# Changing a minibinder against riboflavin kinase

The target is riboflavin kinase from the Microgenomates group, possibly a single domain of the protein. The binding site combines a helix near its C-terminus, the tail that follows, and neighbouring strands and loops. The binder has 65 residues.

Target sequence: MINRWFREKVVKGDGSGKKIGFPTLNLDKQKLEGKIKEGIYACLVRYKKKVYPGVLFYGPRLVKRESHNVLEIYVIDFDKNIYGRKIEYKVKNFIRKVKNFKGTKELREEIAKDVAKTLKLLTNTKV

Starting binder: QKNRNKDVDFPAFAKALGLKGASELFQLFLEAGGPDVDAEKLSKVLKRFSPKKQEIFLEFIRRLQ

Computed backbone of the complex, before any changes:
Amino acid sequence: MINRWFREKVVKGDGSGKKIGFPTLNLDKQKLEGKIKEGIYACLVRYKKKVYPGVLFYGPRLVKRESHNVLEIYVIDFDKNIYGRKIEYKVKNFIRKVKNFKGTKELREEIAKDVAKTLKLLTNTKV
Amino acid sequence: QKNRNKDVDFPAFAKALGLKGASELFQLFLEAGGPDVDAEKLSKVLKRFSPKKQEIFLEFIRRLQ
């Protein structure tokens, strides 16, 4: 597991996470590519000297039939529009593999579990 | 023995403390020293709360052990 802060500009995504109640930051994956396997991870996000818990998605957008990996982070309780701004993130614990869901309800439920597990894992480790 | 951190309900503690959500509670946890709680840092965080909420925050910290 890599143990460093990455600094990336927040870029425009398609808004899919916002529609299900989990708005995400979309980030360039280049520095991370080849360093972690596809999956959902607990992560830390640093913005304006504050550190937030986050749920990191690294993998293909299966619903969109895209073959390339994307990097997105749901920053917990972070409802700010920082499009075009830079953040720092640190990858922490692997949570689970990427899953395909039958509907929005199942997806929301799984992300809620990811949030709970993220908070548990991040409070057991130094930031 | 049980892992007390396993069952900590961040949203419930945040609500009882009058916080906006789990992330604000996480920020206060970090300000108190994070996993290595520091007495002086904890005291500074506690001073922001009424005595009742101080007890709630201390219970939250205790459950994370």
């Amino acid at each position: 597991m890599i143990n460093r802060w990455f600094r990336e500009k927040v870029v425009k995504g398609d808004g899919s996470g916002k529609k299900i109640g989990f708005p995400t930051l979309n980030l360039d994956k280049q520095k991370l590519e080849g360093k972690i396997k596809e999956g959902i991870y607990a992560c830390l996000v640093r913005y304006k000297k504050k550190v937030y818990p986050g749920v990191l998605f690294y993998g293909p957008r299966l619903v969109k039939r895209e073959s390339h990996n994307v990097l997105e982070i749901y920053v917990i309780d972070f409802d700010k529009n920082i499009y075009g701004r830079k953040i720092e993130y640190k990858v922490k614990n692997f949570i689970r593999k990427v899953k395909n869901f039958k509907g929005t309800k199942e997806l929301r439920e799984e992300i809620a579990k990811d949030v709970a597990k993220t908070l548990k894992l991040l409070t057991n480790t130094k930031v | 023995q049980k892992n007390r951190n396993k069952d900590v309900d961040f949203p419930a503690f945040a609500k009882a403390l009058g916080l906006k959500g789990a992330s604000e509670l996480f920020q206060l946890f970090l300000e108190a020293g994070g996993p290595d709680v520091d007495a002086e840092k904890l005291s500074k965080v506690l001073k922001r709360f009424s005595p009742k909420k101080q007890e709630i925050f201390l219970e939250f910290i205790r459950r994370l052990q």

All structures and binding effects here are computed rather than measured, and they may be mistaken.

At the start, binder F26 rests against target L44, Y52, P53, L122 and T123. Binder F10, F29 and L64 also meet T123, while L30, P35 and D36 reach the target's tail. Binder A22, S23 and Q27 make hydrogen bonds along the site's edge. Each mutant is compared with the baseline, the best design up to that point.

## N5→I

This change is expected to hurt binding. N5, in a binder loop, only grazes target K120, whereas isoleucine lies against target V127. The new hydrophobic contact looks reasonable, so the contacts alone do not explain the setback.

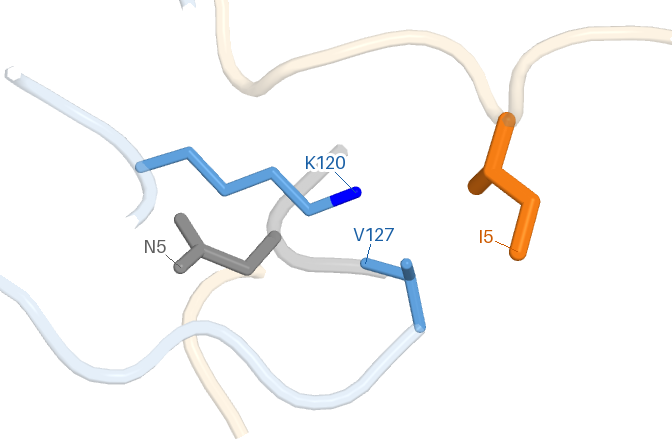
N5→I near target K120 and V127, with the old binder laid onto the new pose; in close-ups the old side chain is gray, the new one orange and the target's residues blue. Throughout, dashed lines are the polar contacts of just the one model drawn; the text counts only contacts that most of the models share.

## Q27→A

Alanine at this position in the binder's second helix is also predicted to hurt. Glutamine hydrogen-bonds to the backbone of target V51, but alanine is short and keeps no lasting contact. Binder F26 also loses touch with target Y52. Either loss could contribute.

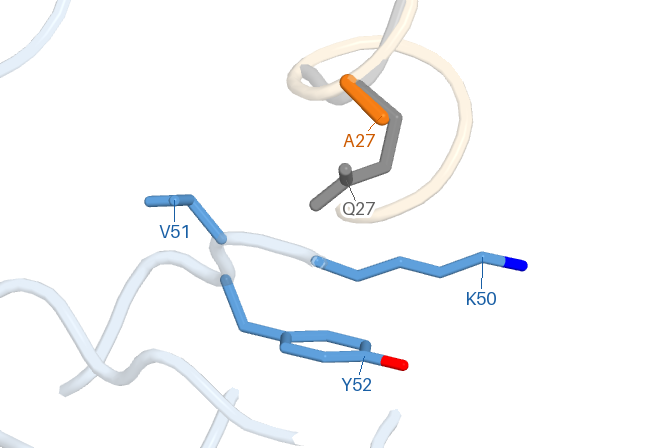
Q27→A beside target K50, V51 and Y52.

## Q27→F and F29→L

Together these changes are expected to hurt badly. The mutant has no reliable placement on the target. Phenylalanine cannot make Q27's side-chain hydrogen bond to target V51, and leucine replaces the ring that lay on target T123, but their effects cannot be separated.

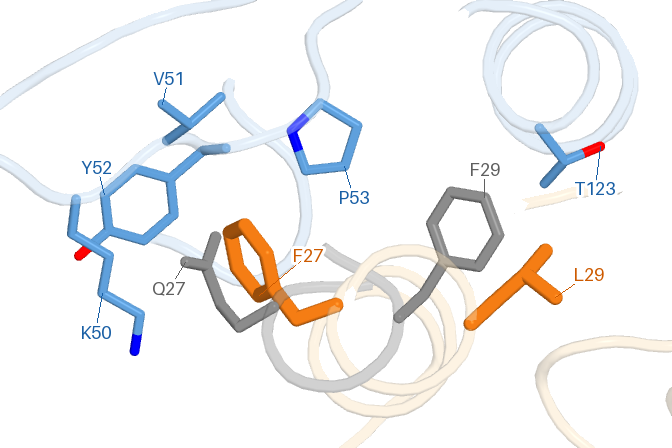
Q27→F and F29→L with target K50, V51, Y52, P53 and T123.

## A22→H and L30→W

Predicted binding suffers greatly with this pair, and the binding arrangement becomes uncertain. In the baseline, A22's backbone hydrogen-bonds to target D77, and L30 sits against target V51 and V127. Both replacements are bulkier, so crowding at either position is plausible.

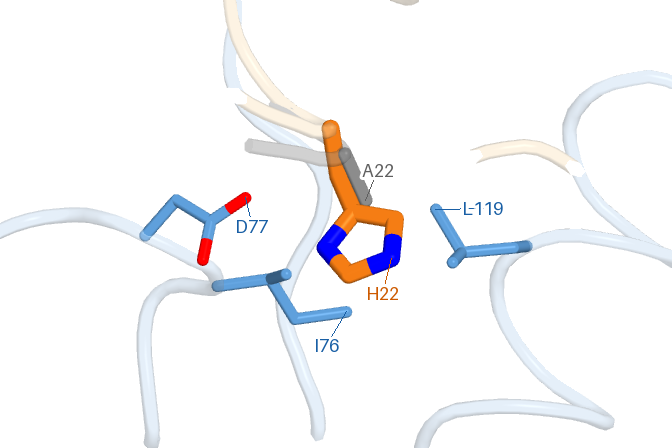
A22→H near target I76, D77 and L119.

## F29→W

Tryptophan is expected to help. Phenylalanine, in the second helix, touches target T123, and the larger ring keeps that contact while reaching L122. Covering more nonpolar surface on the target helix probably accounts for the gain. W29 joins the baseline.

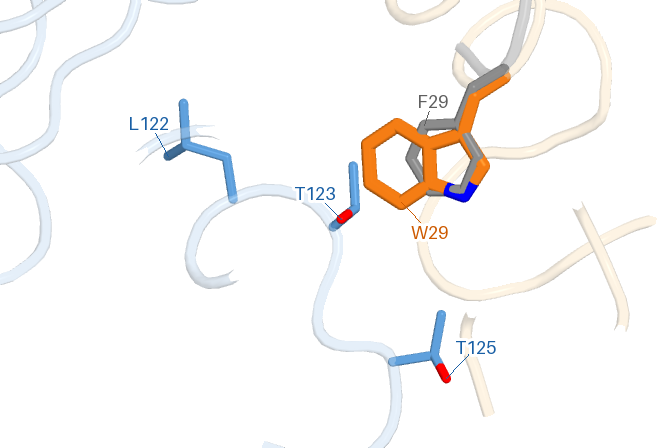
F29→W with target L122, T123 and T125.

## F26→L

This change is expected to hurt severely. In the baseline, F26 bridges target L44 and P53 on the strands and L122 and T123 on the helix. With leucine, no convincing complex emerges. Hydrophobicity alone seems insufficient here, and the size and flat shape of the ring may matter too.

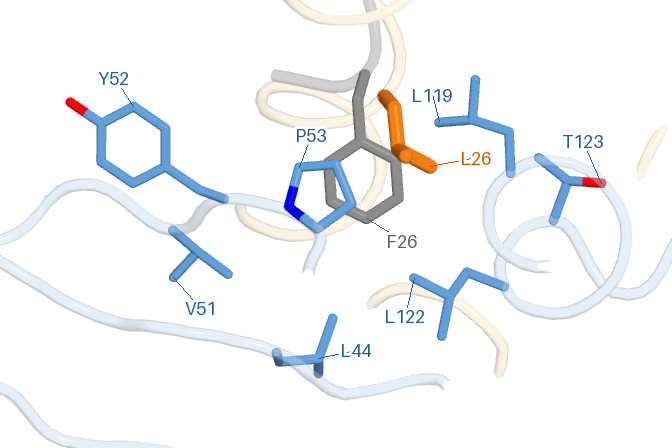
F26→L among target L44, P53, L122, T123 and their neighbours.

## Q27→L

Leucine here is predicted to hurt a great deal, leaving the binder's position unresolved. In the current baseline Q27 only brushes target K50, V51 and Y52, so lost contacts hardly explain an effect this large. A nonpolar side chain may be a poor match for the exposed backbone of this strand.

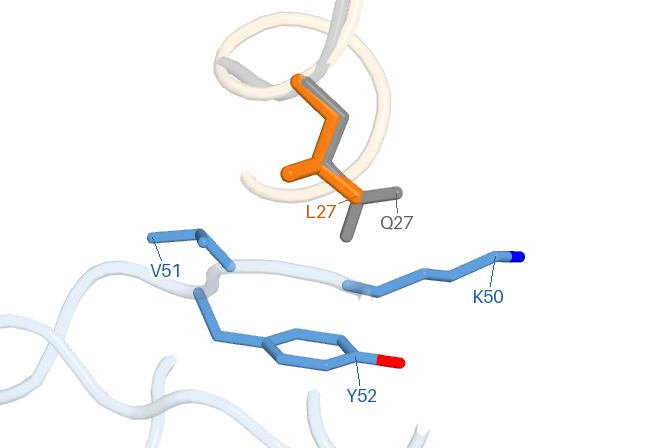
Q27→L laid onto the earlier design's pose, beside target K50, V51 and Y52.

## D7→E and S23→Y

The pair is expected to do serious harm, and it yields no dependable pose. D7, in a binder loop, forms a salt bridge with target K120. S23 hydrogen-bonds to the backbone of target I76 and sits close against D77, bonding to it through its own backbone. Glutamate keeps the charge while tyrosine adds much bulk, though this mutant cannot tell their effects apart.

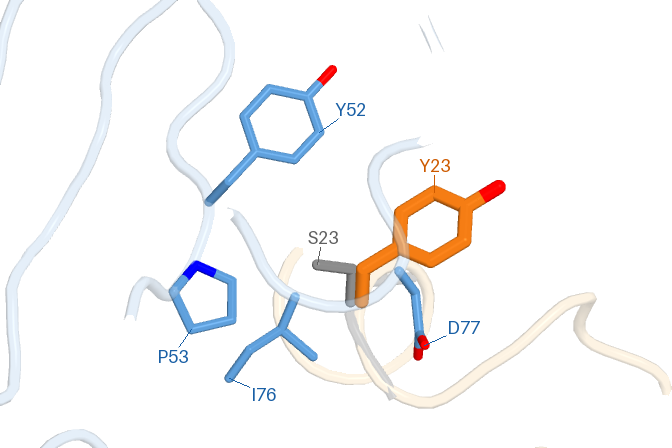
S23→Y near target Y52, P53, I76 and D77.

## F10→A

Removing this ring is expected to hurt sharply. F10 extends from the binder's first helix onto target L119 and T123. With alanine, the binder finds no well-defined position. The ring probably covers that patch of target helix and may also support the binder's own fold.

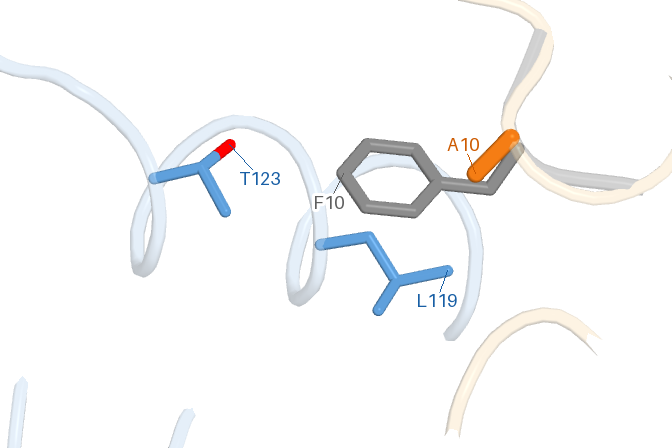
F10→A laid onto the earlier design's pose, with target L119 and T123.

## F26→G

A large loss of binding is predicted for glycine, again without a trustworthy pose. It leaves no side chain to fill the space between target L44, P53, L122 and T123. Glycine also tends to destabilize helices, which could add to the damage.

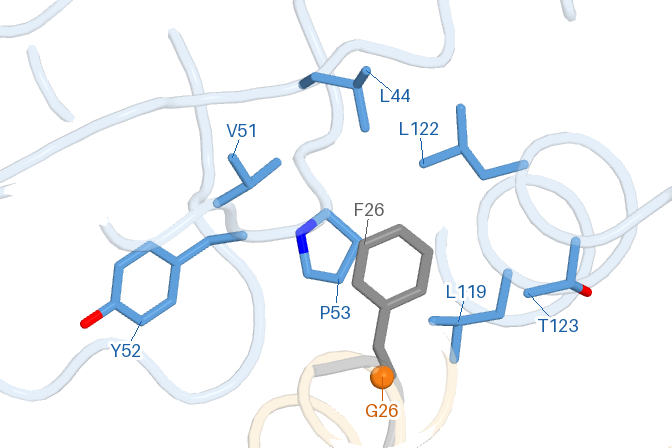
F26→G laid onto the earlier design's pose, among target L44, P53, L122 and T123.

## P35→I

This loop change is expected to help. Proline makes only glancing contact with target T125, while isoleucine lies along N124, T125 and K126. Elsewhere, binder W29 and L30 gain contact with target V127, and D36 regains its salt bridge with K126. The branched side chain, and perhaps a freer backbone, seem to seat the target's tail better. I35 is carried forward.

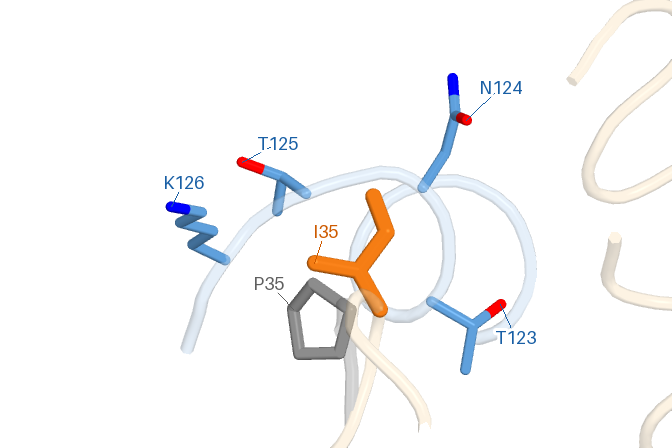
P35→I alongside target T123, N124, T125 and K126.

## R4→L

Little difference in binding is expected from this change. Arginine, in the binder's opening loop, scarcely meets target N124, and leucine rests against it. A closer contact with this polar residue apparently adds little, and the baseline keeps R4.

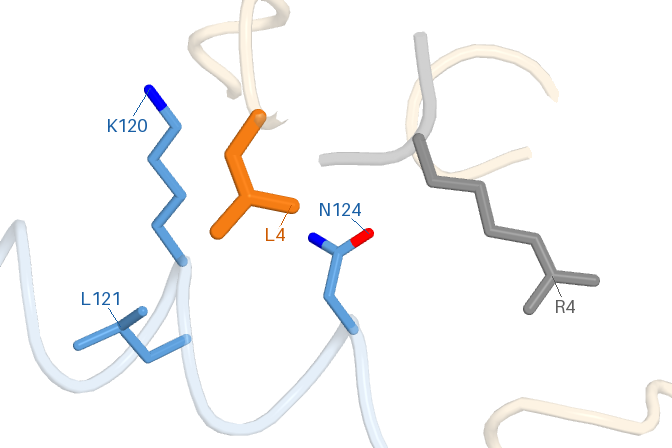
R4→L near target K120, L121 and N124, with the old binder laid onto the new pose.

## D36→E

Predicted binding is essentially unchanged. Aspartate in this binder loop forms a salt bridge with target K126, whereas the longer glutamate only skims it. The bridge may be worth little, as is common for charge pairs exposed to water. D36 stays.

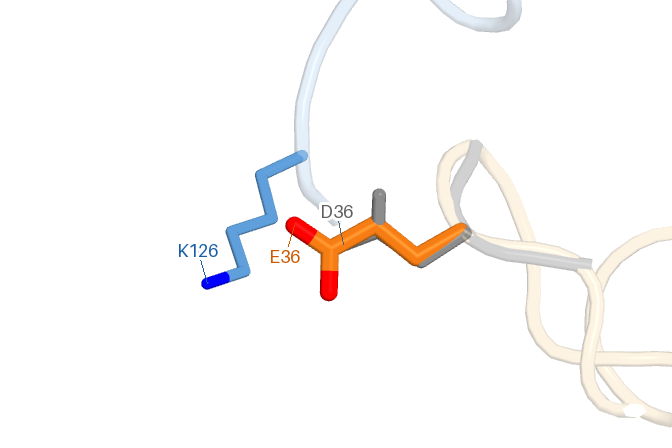
D36→E next to target K126.

## A22→V and Q27→R

These two changes in the second helix are expected to help. Valine keeps the backbone hydrogen bond to target D77 and adds a hydrophobic contact with L119. Where glutamine now leans on target K50, arginine lies along both K50 and V51 and hydrogen-bonds to the V51 backbone. Both changes have plausible benefits, but neither is tested alone. Both enter the baseline.

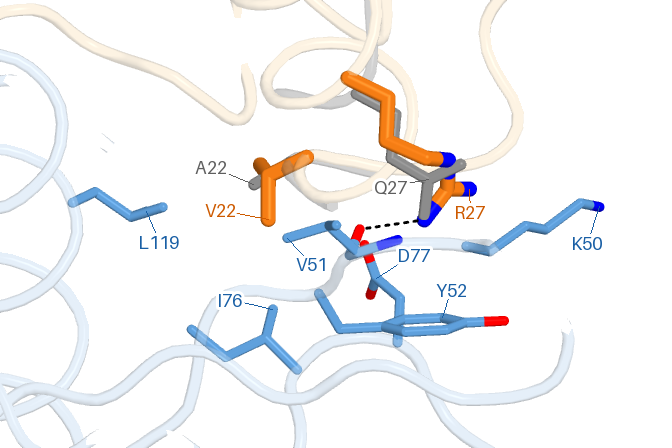
Q27→R and A22→V with target K50, V51, Y52, I76, D77 and L119.

## R27→K

Despite keeping the charge, lysine is expected to hurt considerably. The binder adopts a different pose, in which residue 27 leaves target K50 and V51 and touches L119. Positive charge therefore seems not to be enough. Arginine's longer reach and broad hydrogen-bonding tip may be what suits the strand.

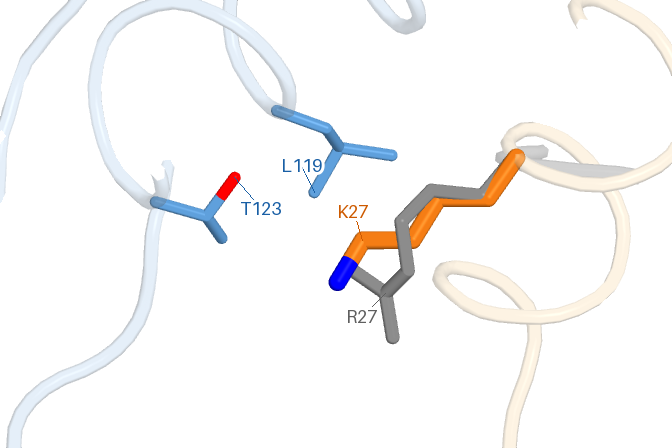
R27→K near target L119 and T123, with the old binder laid onto the new pose.

## I35→Q

Glutamine is predicted to hurt markedly. The pose changes, and residue 35 trades target N124, T125 and K126 for K105, E106 and E109, hydrogen-bonding to E109. Those new bonds belong to a less favorable arrangement. The result suggests that a nonpolar side chain helps hold this loop against the tail.

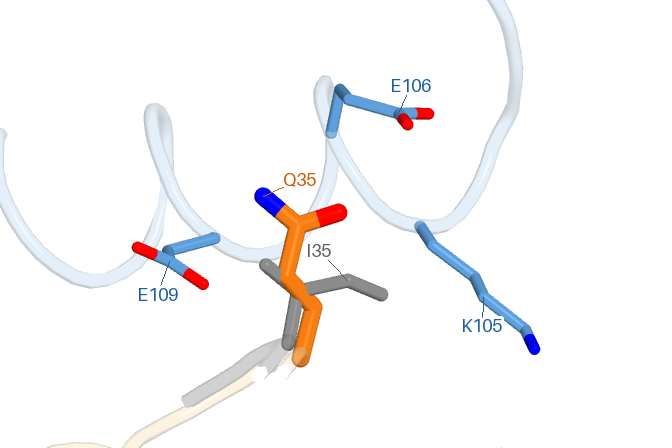
I35→Q near target K105, E106 and E109, with the old binder laid onto the new pose.

## F26→R

This change is expected to hurt heavily, and no credible binding arrangement remains. Arginine would put a charge where the ring meets target L44, P53, L122 and T123, a largely nonpolar surface. Like leucine and glycine, it lacks the aromatic shape that appears to fit there.

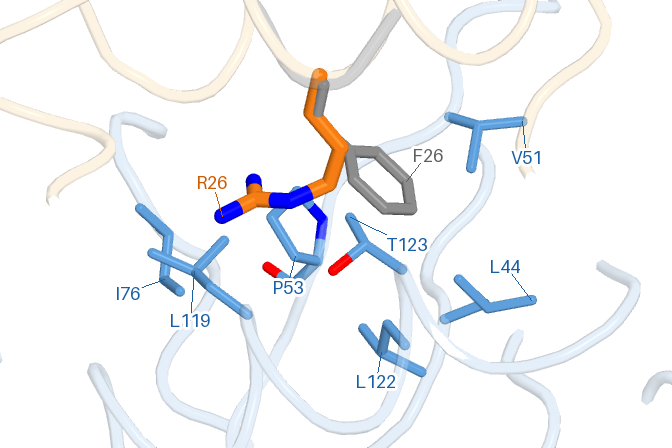
F26→R laid onto the earlier design's pose, among target L44, P53, L122 and T123.

## S23→Y

On its own, tyrosine is expected to hurt badly and leaves the pose undetermined. Serine's small hydroxyl group reaches the backbone of target I76 at close range, next to D77, where a large ring probably cannot fit. This change could be enough to explain the earlier result with D7→E, whose own effect remains unknown.

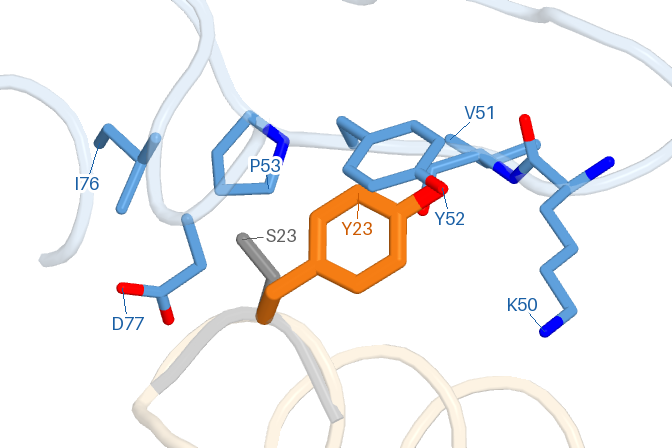
S23→Y laid onto the earlier design's pose, near target Y52, P53, I76 and D77.

## R27→Y and W29→F

A steep drop in binding is predicted for this pair. Tyrosine still touches target K50 but gives up arginine's packing and hydrogen bond at V51. Phenylalanine meets target T123, as tryptophan does in this baseline, and binder S23 no longer packs against target D77. The loss at V51 may matter, but the pair also undoes the favorable F29→W change, so neither can take all the blame.

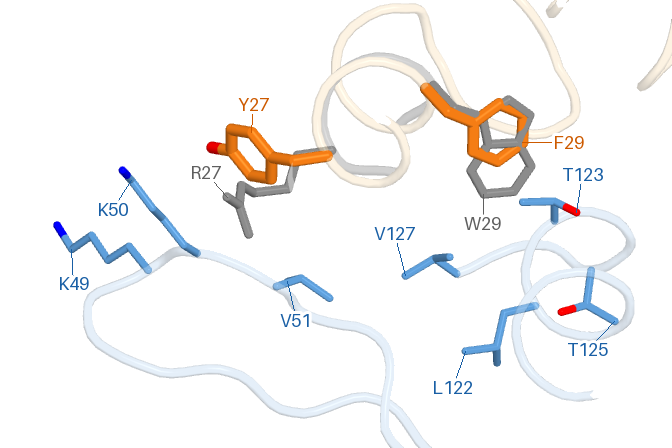
R27→Y and W29→F with target K50, V51, T123 and nearby residues.

## The resulting design

The best design carries A22→V, Q27→R, F29→W and P35→I. It is expected to bind far better than the starting binder, and its interface is predicted with confidence.

Final binder: QKNRNKDVDFPAFAKALGLKGVSELFRLWLEAGGIDVDAEKLSKVLKRFSPKKQEIFLEFIRRLQ

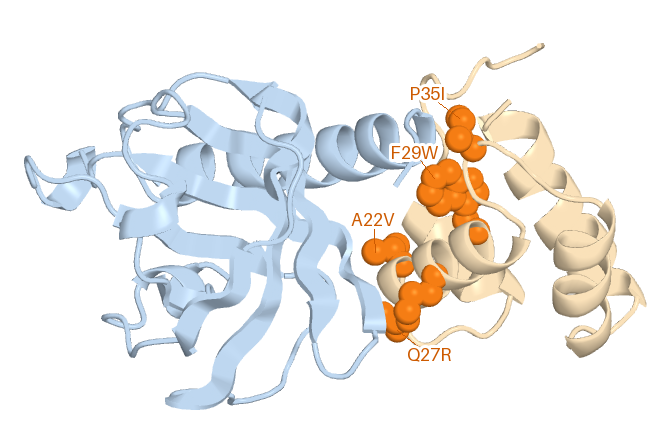
The whole final complex, with the target pale blue, the binder pale orange and the side chains that differ from the start as orange spheres.

## What this target wants

The predictions favor an aromatic core against the target's C-terminal helix. Binder F26 fills the space between target L44, P53, L122 and T123, and F10 covers L119 and T123. Tryptophan is preferred to phenylalanine at binder position 29, although its contacts beyond T123 vary between models. Binder L30 and L64 add nonpolar contacts around this core.

At the edges, the predictions favor a small serine at binder position 23 to bond with the backbone of target I76, and a branched nonpolar isoleucine at 35 along target N124 to K126. Arginine at 27, bonding to the backbone of target V51, and valine at 22, touching target L119, are favored as a pair.

The changes to avoid, by these predictions, are removing the rings at binder positions 10 and 26, putting a bulky ring at 23, using glutamine at 35, and placing alanine, leucine or lysine at 27. Hydrophobic replacements at binder positions 4 and 5 bring no expected gain, even though they make new contacts.